Tyrosine is the signature residue of this site on a DUF1684 domain-containing protein from Flavobacteriales, recurring in its helices, strands and loops. Facing it is an 83-residue minibinder with two helices at the interface. All structures and outcomes here are computed predictions, untested by experiment.

Target sequence: MDFFPINSKFAVEATFVRTENEKVFKMKTSTNRLPEYVKYGEFHFTIDNVDYKLNVYQNIDLTKKEGYEDYLFLPFSDLTCGKESYIGGRYIDIRIPKSETIIIDFNTAYNPYCAYNHKYSCPIVPLENDLNIEIRAGVKKFHD

Starting binder: MNKKTRKKLEKIRKKYRKIADKKIKKLEKLIIELAMIREKHPLDNDLYADILIPYIKINREIYLLFEADPKITDMIDYLEENQ

This is the structural model for those sequences.
């Protein structure tokens, strides 16, 4: 497994904006599976003086599991997708923030299951979470 | 810091990297096995959530193994600057 070199530029301070009263929806996956998610909020951050936003979601089934009640699903894609990183994007493990700001550390980004098995059912990164920047941090694409 | 001490610390860092890479390869195999289990049950959302937990944990362990090498390098640089 290969990683980009750790770069502190991609450990960003993000402002959390809670979005209440969102409806549960069926998230598109790479298969016929339609898991239930809800938009929980937004993260706003700056890289090289450019503002970015990522939506963050709860997986309804996962929130019912012990130790994962506060888990937030943070999928993203960026301009490295299909080059040095998996074409389908990457994920970051996040928990419900305890303050108005947290660190989103792209250096911890990991691959969806689909990077290892094309038959696997992965959430498709929402278009709103496609970043127009190279996030040169986290795991690189899998090579067999 | 003297040359002997620096050489010893670099040797420790290289030993760590060798151990970490071996562990990362083993953990990557477990990630792939988890992905193969899911293939047989593509529509079961509860099974997906159950498998996702160990997947998240194993990816976190892989990152921690990778991260430790840069932290050892930072310590060596700090010690050199404060002689």
């Amino acid at each position: 497994m290969d990683f980009f070199p750790i770069n502190s530029k991609f450990a960003v301070e993000a402002t959390f904006v809670r979005t209440e009263n969102e409806k549960v929806f069926k998230m598109k996956t790479s298969t016929n599976r339609l898991p239930e998610y809800v938009k929980y909020g937004e993260f706003h951050f700056t890289i090289d003086n450019v503002d970015y936003k990522l939506n963050v979601y709860q997986n309804i089934d996962l929130t019912k599991k012990e130790g994962y009640e506060d888990y937030l699903f943070l999928p993203f894609s960026d301009l490295t997708c299909g080059k040095e990183s998996y074409i389908g994007g990457r994920y970051i493990d996040i928990r419900i923030p305890k303050s108005e700001t947290i660190i989103i550390d792209f250096n911890t980004a990991y691959n969806p299951y689909c990077a290892y098995n094309h038959k696997y059912s992965c959430p498709i990164v929402p278009l709103e979470n496609d970043l127009n920047i190279e996030i040169r941090a986290g795991v690189k694409k899998f090579h067999d | 810091m003297n040359k002997k001490t620096r050489k010893k610390l670099e040797k420790i860092r290289k030993k760590y990297r060798k151990i970490a890479d071996k562990k990362i390869k083993k953990l990557e195999k477990l990630i792939i096995e988890l992905a193969m289990i899911r293939e047989k049950h593509p529509l079961d959302n509860d099974l997906y959530a159950d498998i996702l937990i160990p997947y998240i944990k194993i990816n976190r362990e892989i990152y921690l193994l990778f991260e430790a090498d840069p932290k050892i390098t930072d310590m060596i640089d700090y010690l050199e600057e404060n002689q």

Each mutant is compared with the working design, the best binder so far.

## Positions 55 and 66

Q: Imagine changing Y to V at position 55 and F to M at position 66. How does predicted affinity compare?

A: It is far lower. In the starting binder's second helix, Y55 rests against target Y110 and Y113 and hydrogen-bonds to the N111 backbone, while binder F66 meets target F3 and I6. Valine cannot make that bond, but the mutant has no reliable placement, and neither change can be singled out.

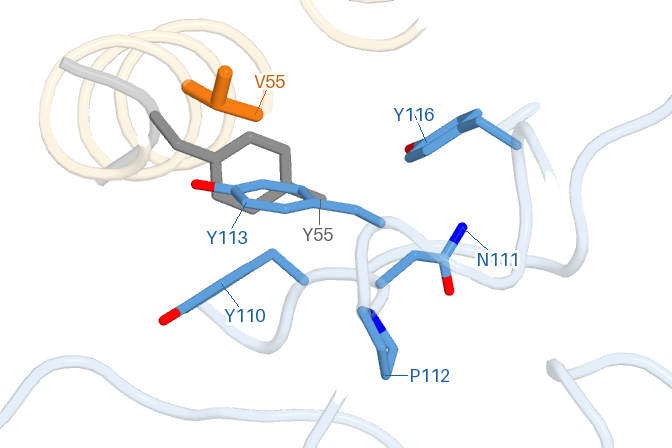
Y to V at position 55 near target Y110, N111 and Y113, with the old side chain gray, the new orange and the target blue. The close-ups each come from a single predicted structure, whose polar contacts are dashed; the text counts only contacts that most of the models share.

## Positions 48 and 50

Q: If we change Y to F at position 48 and D to G at position 50, do we lose affinity?

A: Yes, predicted affinity falls sharply. Binder Y48 originally touches target Y120, and binder D50 pairs with target K65. The mutant's binding geometry is uncertain. Losing a hydroxyl, losing a salt bridge or loosening the second helix with glycine could each contribute.

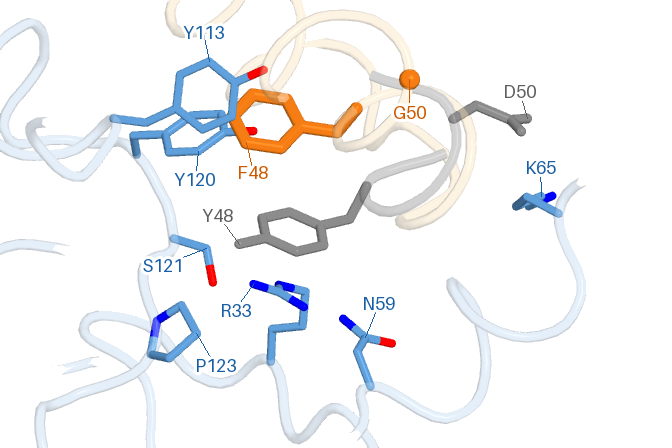
Y to F at position 48 and D to G at position 50, overlaid on the earlier pose near target K65 and Y120.

## Position 55

Q: Is binding enhanced by Y to I at position 55?

A: No, predicted binding is greatly diminished, and no dependable complex emerges. Isoleucine is hydrophobic but has neither ring nor hydroxyl, suggesting that binder Y55 matters for its aromatic packing, its bond to the target backbone, or both.

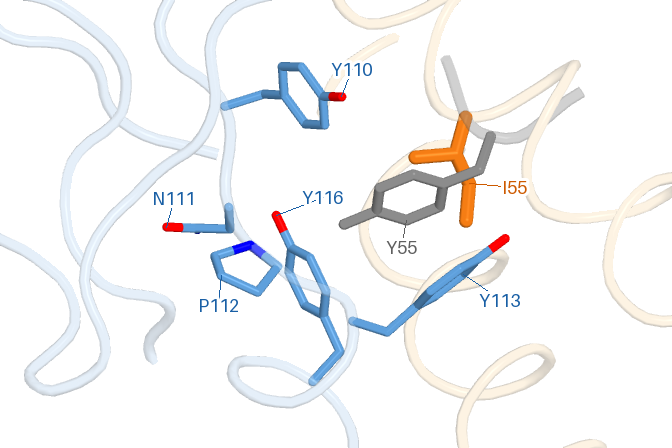
Y to I at position 55, overlaid on the earlier pose near target Y110, N111 and Y113.

## Position 59

Q: Suppose the only change is N to L at position 59. What happens to affinity?

A: It is predicted to be much lower. Binder N59, in the second helix, lies against target Y110. Leucine's contacts cannot be assigned, but this spot may prefer a small polar amide.

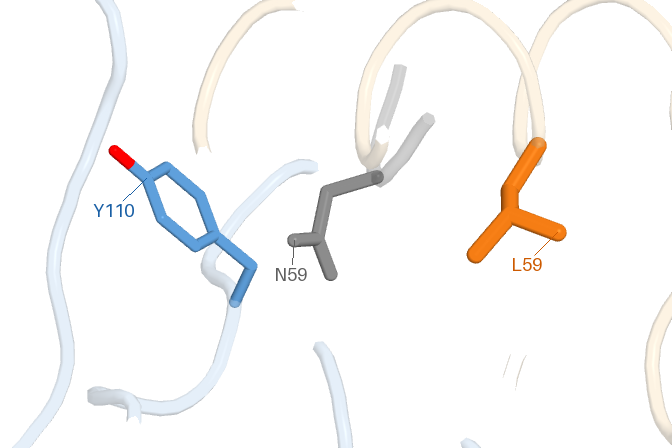
N to L at position 59, overlaid on the earlier pose beside target Y110.

## Positions 43 and 52

Q: Do L to Y at position 43 and L to K at position 52 cost affinity?

A: Yes, computed affinity drops steeply. The binder's loop residue L43 touches target N32 and R33, and its L52 meets target L62. The mutant is not placed convincingly. A charge beside that leucine may be costly, as may the bulkier loop residue.

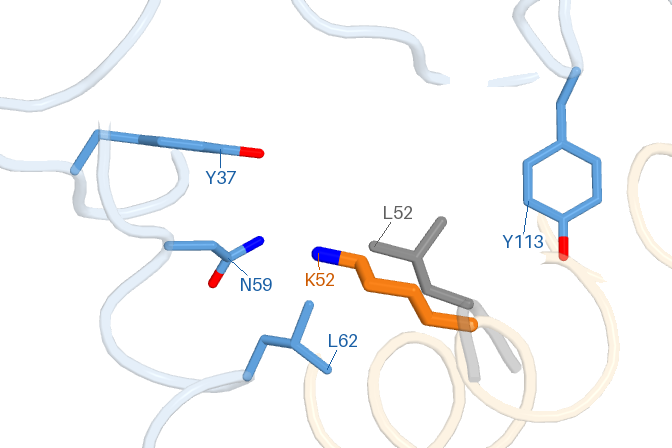
L to K at position 52, overlaid on the earlier pose near target L62 and Y113.

## Positions 28 and 34

Q: Does binding improve with E to I at position 28 and L to P at position 34?

A: No, modelled binding is far weaker, with no trustworthy arrangement. In the first helix, binder E28 contacts target M1 and F142, while binder L34 grazes target Y113. Proline could disrupt the helix, though its effect is not isolated.

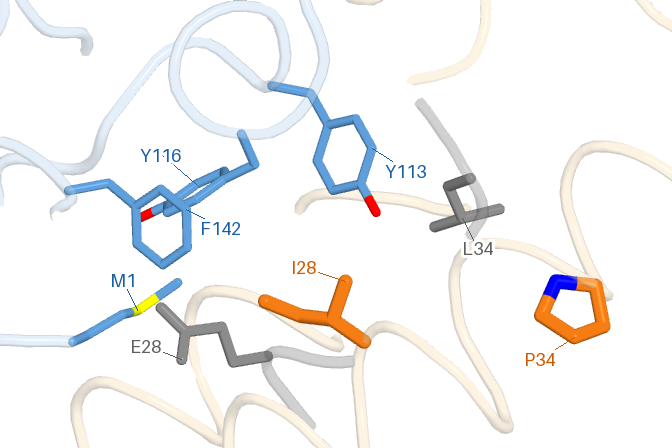
E to I at position 28 and L to P at position 34, near target M1, Y113 and F142.

## Positions 49 and 62

Q: Picture A to Y at position 49 with I to E at position 62. How does affinity compare?

A: Expected affinity is far lower. Binder A49 sits against target D61 and L62, and binder I62 against target M1 and F3. The new contacts are uncertain, but tyrosine may crowd the first patch, and glutamate brings charge to the nonpolar second.

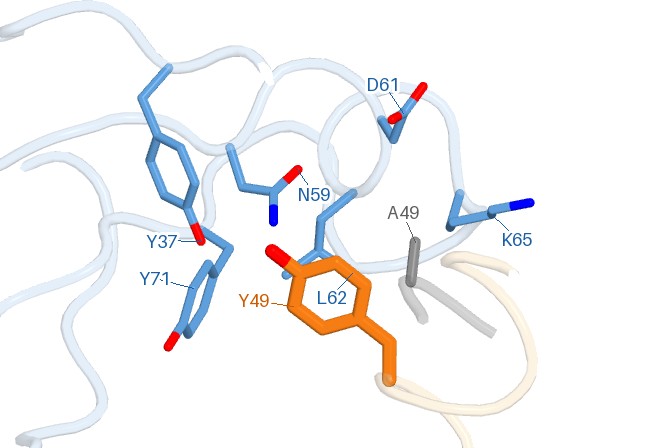
A to Y at position 49, overlaid on the earlier pose near target D61 and L62.

## Positions 42 and 45

Q: If we change P to G at position 42 and N to Q at position 45, does affinity fall?

A: Yes, the predicted loss is large. The binder's loop residue P42 brushes target R33, to which binder N45 hydrogen-bonds. The mutant finds no clear position, perhaps because the loop loosens or the longer amide fits poorly.

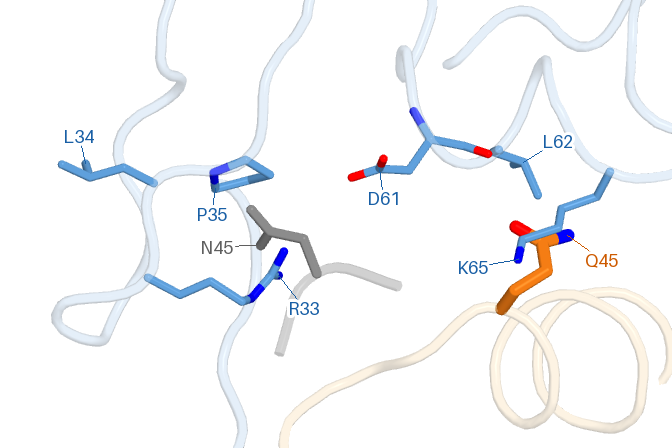
N to Q at position 45, overlaid on the earlier pose near target R33.

## Position 62

Q: Is binding strengthened by I to F at position 62?

A: No, computed binding is much weaker, and the complex is uncertain. Phenylalanine keeps the position hydrophobic, so target M1 and F3 probably favor isoleucine's size and shape.

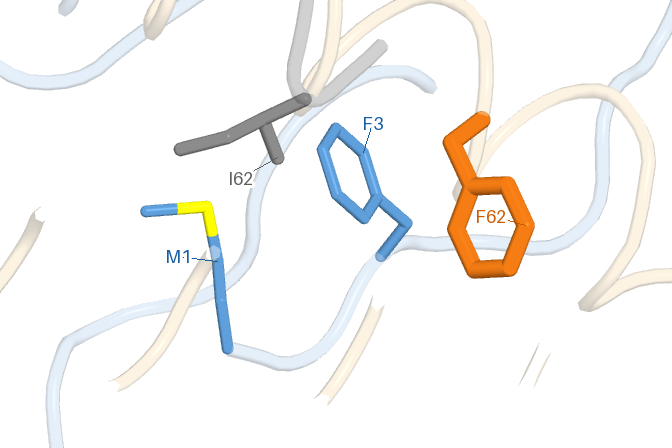
I to F at position 62, overlaid on the earlier pose beside target M1 and F3.

## Position 66

Q: Imagine a binder differing only by F to H at position 66. How does its affinity compare?

A: Predicted affinity is higher, and this becomes the working design. Histidine keeps a ring against target F3 and I6 while being smaller and more polar. Elsewhere, binder A35 gains target Y120 and binder R38 packs against target R33, while binder E39 loses its hydrogen bond to target N117. These contacts do not clearly explain the gain.

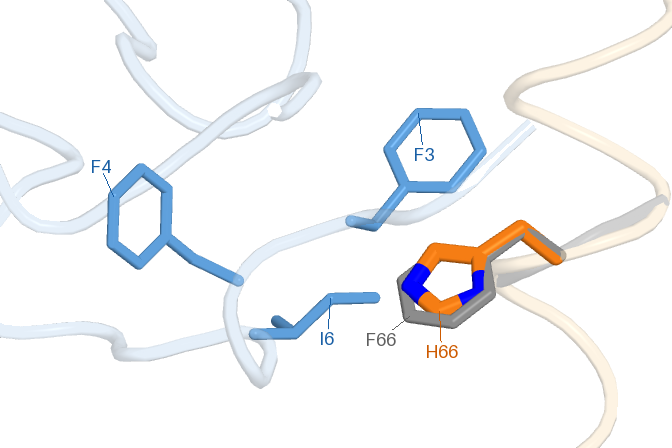
F to H at position 66 beside target F3, F4 and I6.

## Positions 56 and 67

Q: Do we lose affinity with I to F at position 56 and E to S at position 67?

A: Yes, modelled affinity falls a long way. Binder I56 meets target Y71 and D93, and phenylalanine additionally reaches L62, Y68 and Y110. Serine nearly loses the contact binder E67 has with target I6. The ring may crowd its neighbors, or the shorter serine may be responsible.

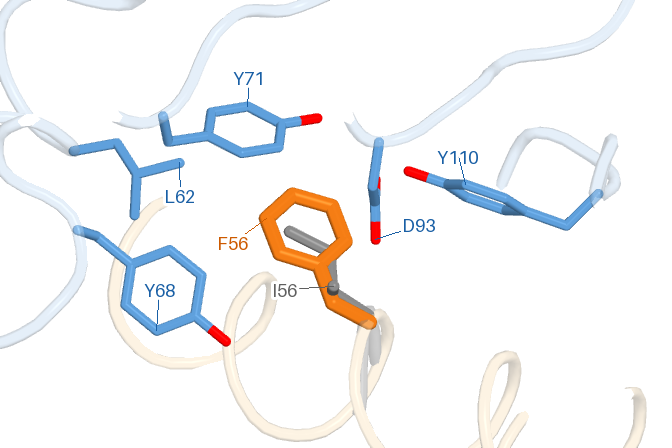
I to F at position 56 among target L62, Y68, Y71, D93 and Y110.

## Position 36

Q: Is binding enhanced by M to D at position 36?

A: No, predicted binding is essentially unaltered, so the working design stays. In the first helix, aspartate settles against target Y120, which methionine only skims. That closer contact apparently adds little alone.

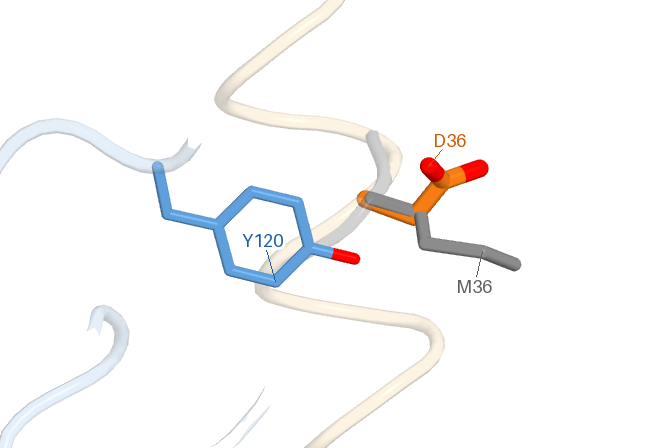
M to D at position 36 beside target Y120.

## Positions 35 and 56

Q: Consider A to L at position 35 with I to W at position 56. Where does affinity stand?

A: It is computed to be far lower, without a credible bound structure. Binder A35 nestles against target Y113 and Y120, and binder I56 against target Y71 and D93. Both changes add bulk, so crowding at either spot is plausible.

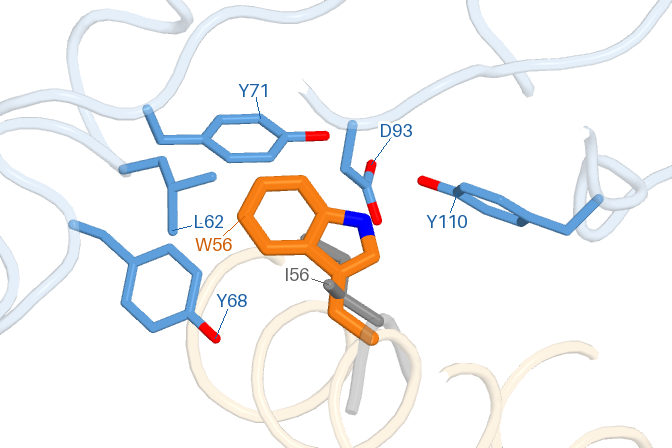
I to W at position 56, overlaid on the earlier pose near target Y68, Y71 and D93.

## Positions 36 and 38

Q: If we combine M to D at position 36 with R to Q at position 38, do we lose affinity?

A: No, we gain predicted affinity, and both changes join the working design. Binder R38 holds a positive charge near target R33, whereas neutral glutamine lies against target Y113. Binder D36 now forms a salt bridge with target K119 and a hydrogen bond to Y120. Since aspartate alone makes little difference, glutamine likely tips the balance, perhaps by relieving repulsion and letting D36 engage.

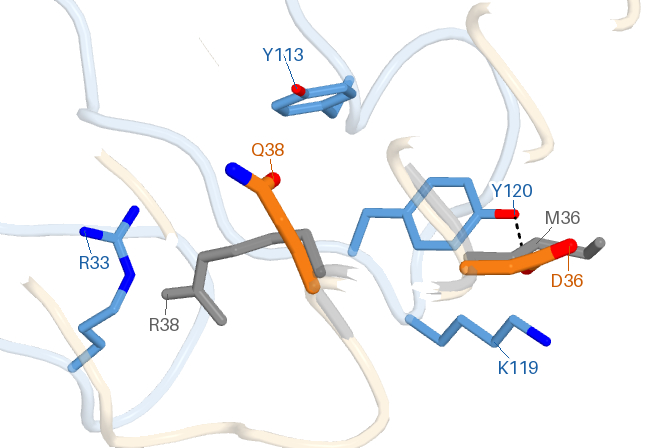
M to D at position 36 and R to Q at position 38, near target R33, Y113, K119 and Y120.

## Positions 48 and 70

Q: Does binding improve with Y to W at position 48 and P to S at position 70?

A: Yes, modelled binding is enhanced, and both changes are kept. Binder position 48 touches target R33 and S121 before and after, and position 70 stays against target I6. Tryptophan may offer the arginine a broader face, and serine may ease the second helix, but their contributions cannot be separated.

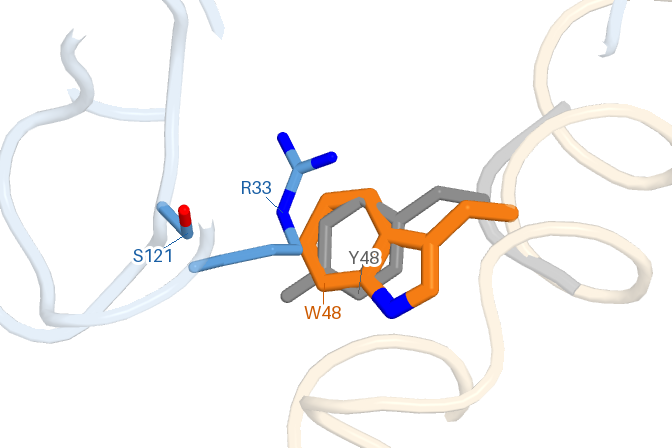
Y to W at position 48 beside target R33 and S121.

## Positions 50 and 57

Q: Imagine D to L at position 50 with K to R at position 57. How does affinity compare?

A: Predicted affinity is lower, so neither change is kept. Leucine still touches target K65 but gives up the salt bridge, while either residue at binder position 57 only grazes target Y68. The lost charge pair is the likelier cause, though it is not tested alone.

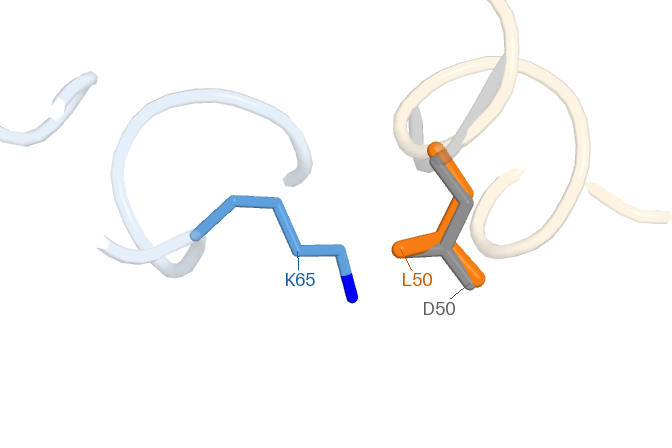
D to L at position 50 beside target K65.

## What the predictions favor

The best design carries M to D at position 36, R to Q at 38, Y to W at 48, F to H at 66 and P to S at 70. It is predicted to bind far better than the start, with a confidently modelled interface.

Final binder: MNKKTRKKLEKIRKKYRKIADKKIKKLEKLIIELADIQEKHPLDNDLWADILIPYIKINREIYLLHEADSKITDMIDYLEENQ

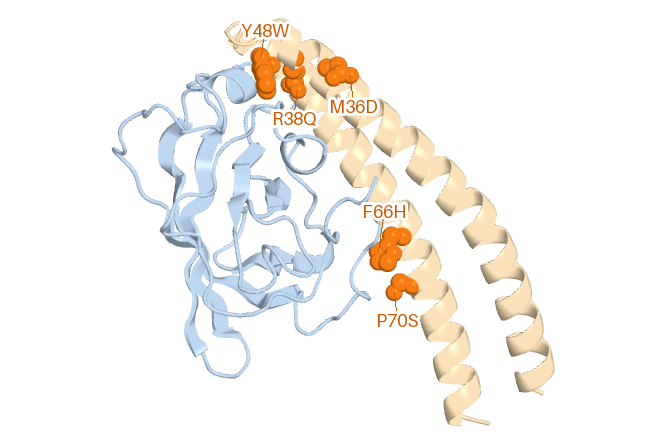
The final complex, with the target pale blue, the binder pale orange and side chains that differ from the start as orange spheres.

The predictions favor a binder that fits closely against the target's tyrosines, using the ring and hydroxyl of Y55, a small polar N59, and compact A35 and I56. Against the target's nonpolar N-terminal stretch, they favor isoleucine at binder position 62 and histidine at 66.

They also favor complementing the target's positive charges, with acids at binder positions 36 and 50 facing target K119 and K65, and neutral glutamine at binder position 38. Tryptophan at binder position 48, facing target R33, is favored together with serine at 70.

The clearest things to avoid are an aliphatic replacement at 55, leucine at 59 and phenylalanine at 62. Paired changes argue more tentatively against bulk at 35, 49 or 56, charge at 52 or 62, and new proline or glycine within the helices.